# Varying a minibinder against a Suppressor of fused-like protein

A tryptophan on a helix marks one side of the binding site on this target, a Suppressor of fused-like domain-containing protein from Actinomycetes. Beside it run strands bearing small hydrophobic side chains, across which a 73-residue minibinder lays its helix. The structures and binding effects described here may be plausible, but all are computed rather than measured.

Target sequence: MEVVHYDLGPQRRETVPDLRVLVVGPGPRGDSWAYVTAGCWAAMETDGRGLEFVMTAQVSDQRFIDLMAMIAYYHCGGHRLDLEHSMPIGEPWVPGSTCDHLLISLPYLHGPDLEHCPLPEGHARILWALPVTTAEIEFRRSHGHEALEQLFDTAGIIPTDPFRASVV

Starting binder: SLERYVRIMAFAAAVLYGEPGEYTFRFEFDDEDDPDPGDEKTYFLVVTVHPDGSVESEVYVETPSGELILVMR

Folding the sequences together gives this model.
Amino acid sequence: MEVVHYDLGPQRRETVPDLRVLVVGPGPRGDSWAYVTAGCWAAMETDGRGLEFVMTAQVSDQRFIDLMAMIAYYHCGGHRLDLEHSMPIGEPWVPGSTCDHLLISLPYLHGPDLEHCPLPEGHARILWALPVTTAEIEFRRSHGHEALEQLFDTAGIIPTDPFRASVV
Amino acid sequence: SLERYVRIMAFAAAVLYGEPGEYTFRFEFDDEDDPDPGDEKTYFLVVTVHPDGSVESEVYVETPSGELILVMR
């Protein structure tokens, strides 16, 4: 496990000046790598609580740390990311993948206890950035989030598989 | 604030890893409440995960001489 201080560069630094990314390697809960932001909570503290984000991948790679920084910048820069919102990546999240969007979801892969981090003044909510395809985002817009989740369940998707098939 | 960063990181590490043990994270941070603002200091976060799933954390700051001083529990 490690903590990475991420500097967004001269144009973006003021948006998230103290961003940290926690990197958690494989352990008893699974063989995947997890990436968690610390520093997003201040931008959208609605109802006395802020948001942080988690992503899960099959390997350790700088790309996923860069994606967490992109999420932080997008969210803190005025594009509020909350449950069921989505963010375009502008490219596949992994080279060769068809997944080019992130869908903000409940952290089902990480266990029921990850979502609500207690703090002295309330809590931080940790939400999952799930890689999805453009077609899946369009389906969600047309048919609703629950309909897309049912397709994911029926297909039995492996969300960390960069080459998973689109369900639509 | 330093406290919110530490609590989020300790919580996430404990939940995601899920194994009892003691884990130490080294990081630099510029605590705005420090008398020397604008100077990053080195901190060590020590997370203890107990077999019953309970979590404790301690934060130490490293002095210029290399000594570790407890600053948060």
């Amino acid at each position: 496990m490690e903590v990475v201080h991420y500097d967004l560069g001269p144009q973006r630094r003021e948006t998230v000046p103290d961003l940290r990314v926690l990197v958690v390697g494989p352990g008893p809960r699974g063989d995947s790598w997890a990436y968690v932001t610390a520093g997003c909570w201040a931008a959208m503290e609605t109802d006395g609580r802020g948001l942080e984000f988690v992503m899960t991948a099959q390997v350790s790679d700088q790309r996923f740390i860069d994606l967490m920084a992109m999420i932080a910048y997008y969210h803190c820069g005025g594009h509020r990311l909350d449950l069921e919102h989505s963010m375009p990546i502008g490219e596949p999240w992994v080279p060769g993948s068809t997944c080019d969007h992130l869908l903000i979801s409940l952290p089902y892969l990480h266990g029921p206890d990850l979502e609500h981090c207690p703090l002295p003044e309330g809590h931080a909510r940790i939400l999952w950035a799930l890689p999805v395809t453009t077609a899946e985002i369009e389906f969600r817009r047309s048919h609703g989030h629950e309909a897309l989740e049912q397709l994911f369940d029926t297909a039995g998707i492996i969300p960390t598989d960069p080459f998973r098939a689109s369900v639509v | 604030s330093l406290e919110r960063y530490v609590r989020i990181m300790a919580f996430a590490a404990a939940v995601l890893y899920g194994e009892p043990g003691e884990y130490t994270f080294r990081f630099e941070f510029d605590d705005e409440d420090d008398p020397d603002p604008g100077d990053e200091k080195t901190y060590f976060l020590v997370v203890t995960v107990h077999p019953d799933g309970s979590v404790e954390s301690e934060v130490y700051v490293e002095t210029p001489s290399g000594e570790l001083i407890l600053v948060m529990r």

Each round mutates the template, meaning the best design so far. Mutated residues always belong to the binder, and the partners they touch belong to the target.

## Round 1: Tyr5→Asn

Tyr5, in the binder's helix, rests against target Asp18, Arg20, Ala38, Gly39 and Trp41 and hydrogen-bonds to the Asp18 backbone. Tyr5→Asn yields a binder predicted to grip about as firmly as the template, which stays. Of those partners, asparagine keeps only Ala38, suggesting that the ring contributes less than its reach implies.

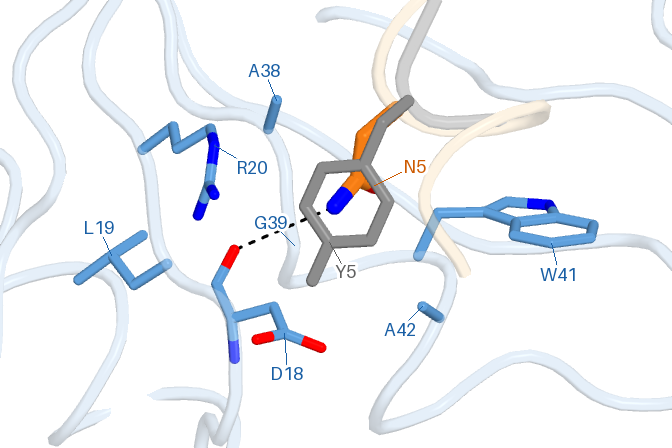
Tyr5→Asn, with the old side chain gray, the new one orange, and target residues including Asp18, Ala38 and Trp41 blue. Each close-up shows one of several predicted models, with close polar atoms joined by dashes; only those that persist from model to model count as bonds in the text.

## Round 2: Glu28→Tyr

Glu28, in the binder's first strand, hydrogen-bonds through its backbone to target Arg20. With Glu28→Tyr, predicted affinity holds, and the template is unchanged. Tyrosine makes the same bond, which probably explains the tolerance, since the side chain takes no part in it.

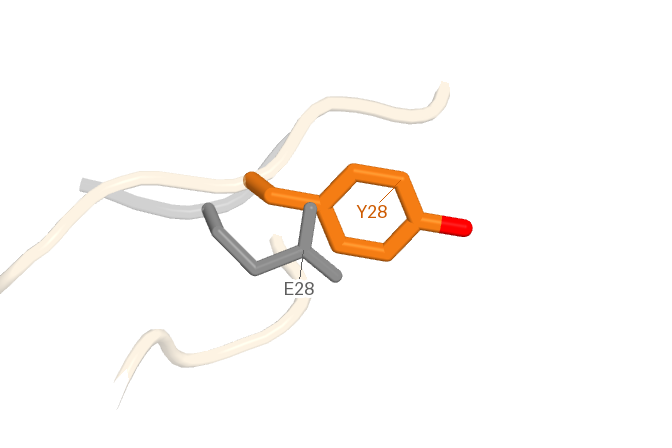
Glu28→Tyr, with no target residue near enough to draw.

## Round 3: Tyr5→Val, Ala12→Thr and Gly18→Asp

Tyr5 changes alongside helix residue Ala12, which sits on target Val36, and loop residue Gly18, which grazes Pro28 and Arg29. Together the mutations make modelled binding little different, and none is kept. Val5 meets target Val3 and Arg20, while the threonine and aspartate only skim the surface. A neutral total like this can hide opposing effects.

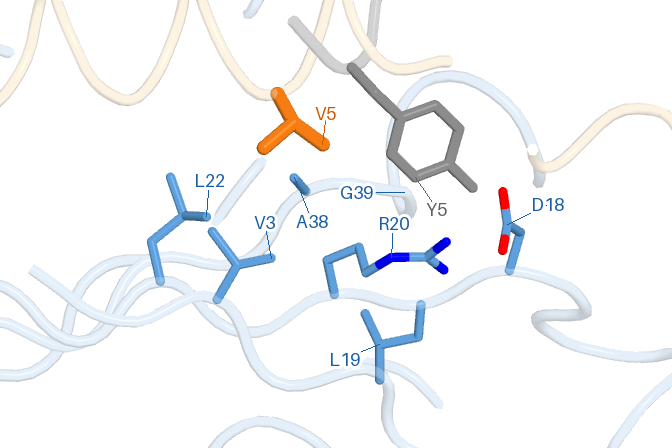
Tyr5→Val among target residues including Val3, Arg20 and Leu22.

## Round 4: Leu16→Glu

Leu16, late in the helix, nestles among target Val24, Ala34, His110 and Leu114. Leu16→Glu yields a binder expected to grip less firmly than the template, so leucine stays. Glutamate gains a hydrogen bond to His110 but loses Leu114. That bond probably cannot repay the cost of moving a charge from water into largely hydrophobic surroundings.

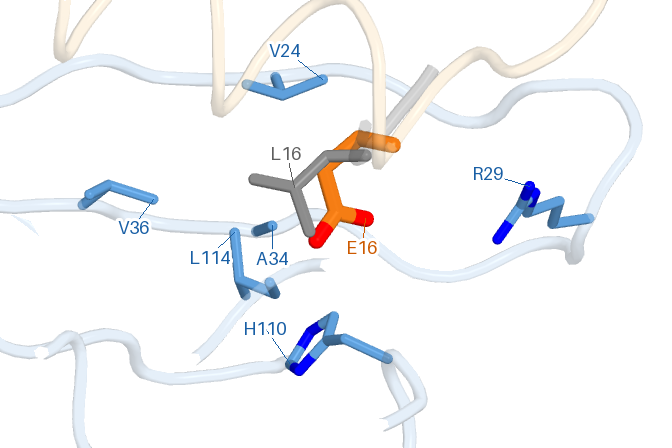
Leu16→Glu beside target Val24, Ala34, His110 and Leu114.

## Round 5: Tyr5→Val

Tyr5, spanning target Asp18 to Trp41, now becomes valine with no accompanying change. As a result, predicted affinity increases greatly, and this design becomes the template.

Val5 touches Asp18, Arg20 and Ala38, while binder Ser1 gains a hydrogen bond to target Asp18 and binder Arg4 one to the Ala42 backbone. A compact hydrophobic group may seat the helix better than bulky tyrosine or polar asparagine. By inference, one or both companion mutations in round 3 cancel this benefit.

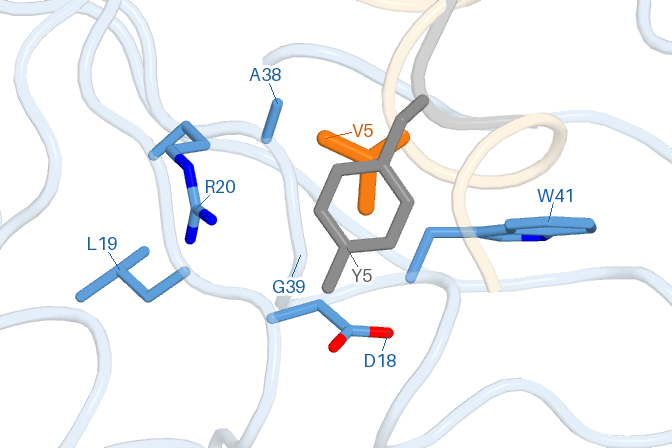
Tyr5→Val beside target Asp18, Arg20, Ala38 and Trp41.

## Round 6: Phe11→His

Phe11, midway along the helix, contacts target Leu114, His116, Cys117, Pro118 and Ile126. Phe11→His makes computed binding essentially no different, and the template keeps phenylalanine. Histidine retains Cys117 and hydrogen-bonds to the backbones of Asp113 and Leu114, apparently exchanging hydrophobic contact for polar bonds of similar worth.

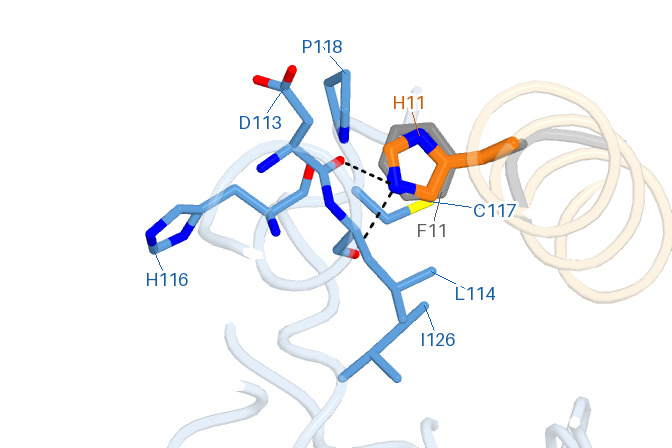
Phe11→His with target Asp113, Leu114, His116 and Cys117.

## Round 7: Ser1→Lys, Ile8→Val and Phe11→His

The backbone of N-terminal Ser1 bonds to target Asp18, helix residue Ile8 fits among Ala38, Trp41, Glu52, Leu119 and Ala124, and Phe11 lies against Cys117 and its neighbours. Mutating all three yields a binder predicted to grip less firmly, so the template stands.

Lys1 trades the Asp18 bond for contact with Ala42, Val8 reaches only Ala38 and Glu52, and His11 again bonds to target backbone. Since histidine alone is neutral, suspicion falls on positions 1 and 8.

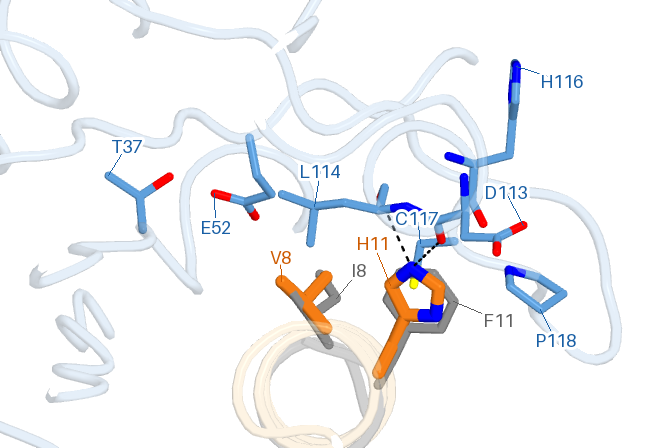
Ile8→Val and Phe11→His near target Glu52, Asp113, Leu114 and Cys117.

## Round 8: Ile8→Tyr

Ile8, in its pocket beside target Trp41 and Ala124, becomes tyrosine. Modelled affinity decreases as a result, and isoleucine stays. Tyrosine reaches further, adding Leu22, Val36, Cys117, Ile126 and a hydrogen bond to the Thr37 backbone, but binder Ser1 and Arg4 lose their bonds to Asp18 and Ala42. The ring may be large enough to unseat the start of the helix.

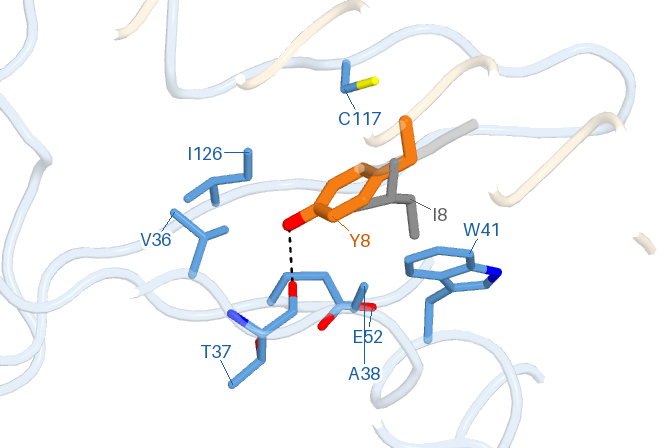
Ile8→Tyr among target Val36, Thr37, Trp41 and Glu52.

## Round 9: Glu3→Asp, Ile8→Val and Arg26→Ala

Ile8 fills its pocket, whereas helix residue Glu3 only brushes target Pro120, and strand residue Arg26 grazes Val3. The three mutations make predicted binding weaker and are dropped. Asp3 and Ala26 have no lasting contacts, and Val8 again keeps only Ala38 and Glu52. An underfilled pocket would explain both this round and round 7, although neither isolates valine.

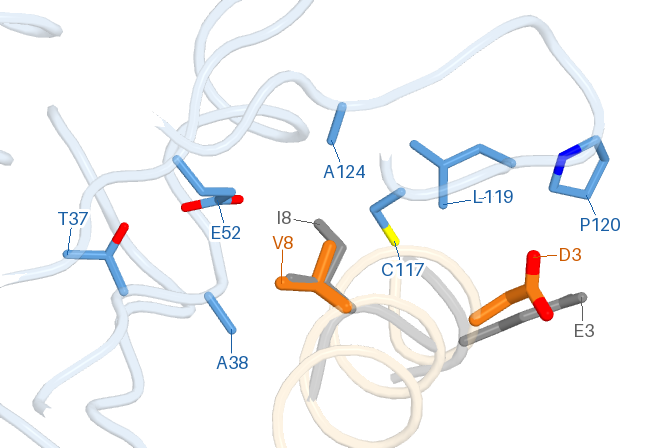
Ile8→Val and Glu3→Asp with target Ala38, Glu52, Leu119 and Pro120.

## Round 10: Ser1→His, Arg4→Gln and Glu19→Thr

Ser1 bonds to target Asp18, helix residue Arg4 forms salt bridges with Glu45 and Glu121, and loop residue Glu19 leans on Pro28. Replacing them yields a binder expected to hold the target less firmly, leaving the template in place.

His1 touches Ala42 and lacks the Asp18 bond. Gln4 gives up the salt bridges but hydrogen-bonds to Glu121, and Thr19 keeps Pro28. The lost polar contacts may matter, but their effects cannot be separated.

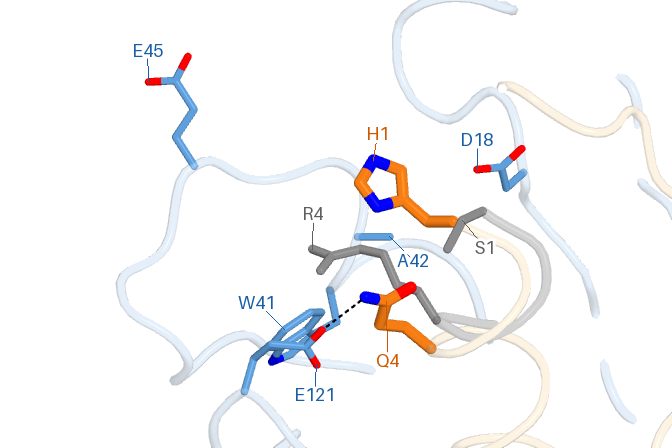
Arg4→Gln and Ser1→His near target Asp18, Trp41, Glu45 and Glu121.

## Round 11: Glu3→Leu, Ile8→Leu and Phe25→Arg

Glu3 lies at the rim near target Pro120, Ile8 sits beside Trp41, and strand residue Phe25 covers Met1, Glu2, Val3 and Leu22. With these mutations, predicted affinity decreases sharply, and the template is retained. The binder cannot be placed reliably on the target, so no contacts explain the result. A charge on a mostly hydrophobic patch and altered branching at position 8 are both possible causes.

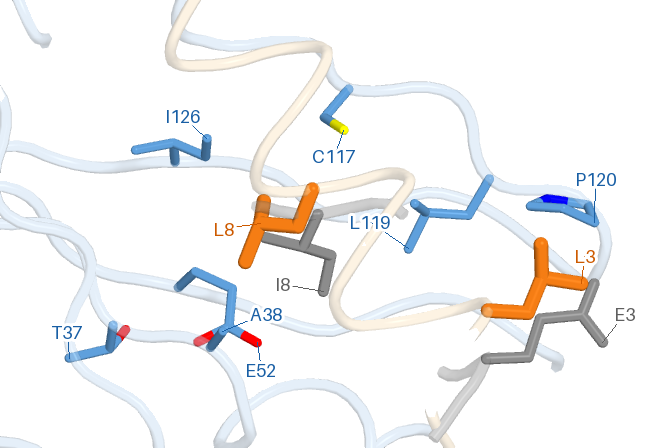
Ile8→Leu and Glu3→Leu with target Ala38, Glu52, Leu119 and Pro120.

## Round 12: Phe29→Tyr

Phe29, in the first strand, lies against target Asp18 and Arg20. Phe29→Tyr makes computed binding weaker and is not kept. Tyrosine retains both contacts and hydrogen-bonds to Asp18, while binder Ser1 loses its own bond there and binder Arg4 leaves Ala42. The added hydroxyl may compete with the binder's N-terminus for the same partner.

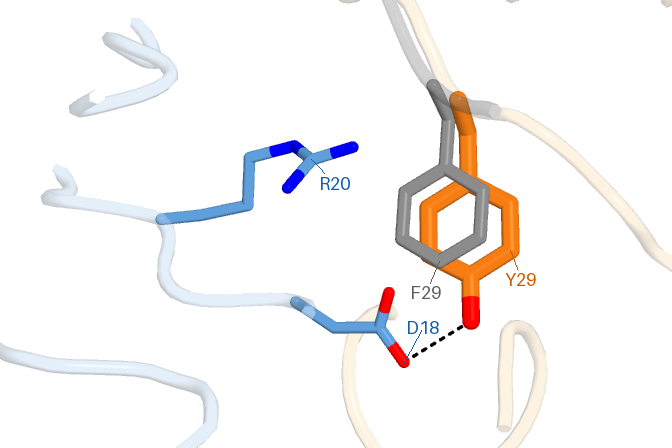
Phe29→Tyr beside target Asp18 and Arg20.

## Round 13: Tyr17→Ile

Tyr17, at the helix's end, touches target Met1, Gly27 and Pro28. Tyr17→Ile yields a binder predicted to grip more firmly, and it becomes the template. Isoleucine keeps only Met1, so the contacts do not readily explain the gain. Perhaps a smaller aliphatic group sits more easily at this edge.

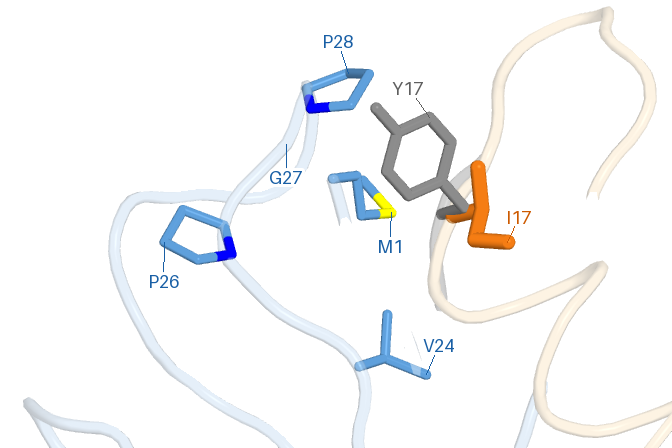
Tyr17→Ile near target Met1, Gly27 and Pro28.

## Round 14: Arg4→Pro, Phe11→His and Val49→Ile

Arg4 contacts target Trp41 and Ala42 and pairs with Glu45 and Glu121. Phe11 rests on the patch around Cys117, and Val49, in the second strand, has no regular target partner. As a result of the three mutations, modelled affinity increases, and all are carried forward.

Pro4 keeps only Trp41, His11 bonds to the backbones of Asp113, Leu114 and His116, and Ile49 stays off the interface. Proline is often comfortable in a helix's first turn, which may help, but no single mutation can claim the gain.

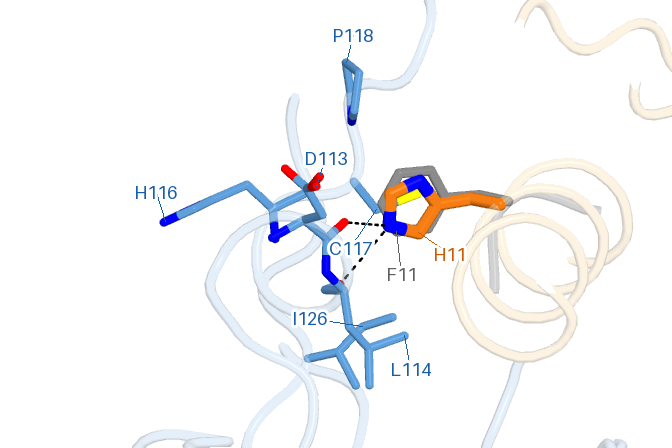
Phe11→His beside target Asp113, Leu114, His116 and Cys117.

## Round 15: Glu19→Phe, Phe25→Ala and Asp39→Val

Glu19 touches target Pro28, Phe25 covers the target's first three residues and Leu22, and loop residue Asp39 makes no persistent contact. These mutations make predicted binding stronger and join the template.

Phe19 rests on Pro28, Ala25 loses Leu22, and Val39 remains away from the target. Binder Leu45 and Val47 now reach target Met1, while binder Ile17 lets go of it. Alanine may open room for that methionine, and aromatic rings often stack well on proline, though neither effect is tested alone.

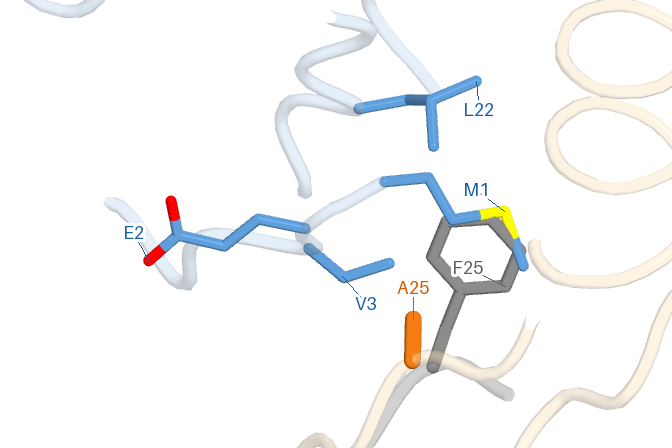
Phe25→Ala with target Met1, Glu2, Val3 and Leu22.

## The resulting design

The best design is that of round 15, predicted to bind far better than the start, with a confidently modelled interface. It carries Arg4→Pro, Tyr5→Val, Phe11→His, Tyr17→Ile, Glu19→Phe, Phe25→Ala, Asp39→Val and Val49→Ile.

Final binder: SLEPVVRIMAHAAAVLIGFPGEYTARFEFDDEDDPDPGVEKTYFLVVTIHPDGSVESEVYVETPSGELILVMR

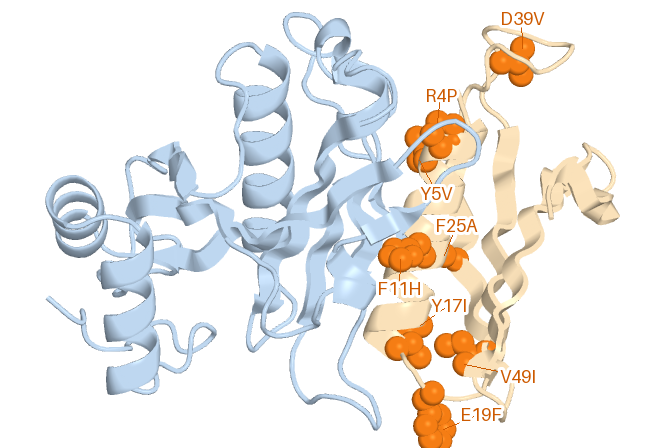
The whole final complex, with the target pale blue, the binder pale orange and side chains that differ from the start as orange spheres.

## What this target wants

The predictions favor a binder helix with a closely fitted hydrophobic face: compact valine at position 5 against target Arg20, isoleucine at 8 beside Trp41, and leucine at 16 between Val24 and Leu114. Binder Met9, Ala12 and Val15 complete that face, and isoleucine is preferred to tyrosine at 17. Position 11 accepts either phenylalanine or a histidine that bonds to target backbone, and salt bridges from position 4 appear dispensable.

Beyond the helix, the predictions favor phenylalanine at 29, while position 28 works through its backbone. Phenylalanine at 19 and alanine at 25, like proline at 4, are supported only in combination.

They argue against glutamate at 16 and tyrosine at 5, 8 or 29. More tentatively, they discourage valine or leucine at 8, arginine at 25, and changes that cost binder Ser1 its bond to target Asp18.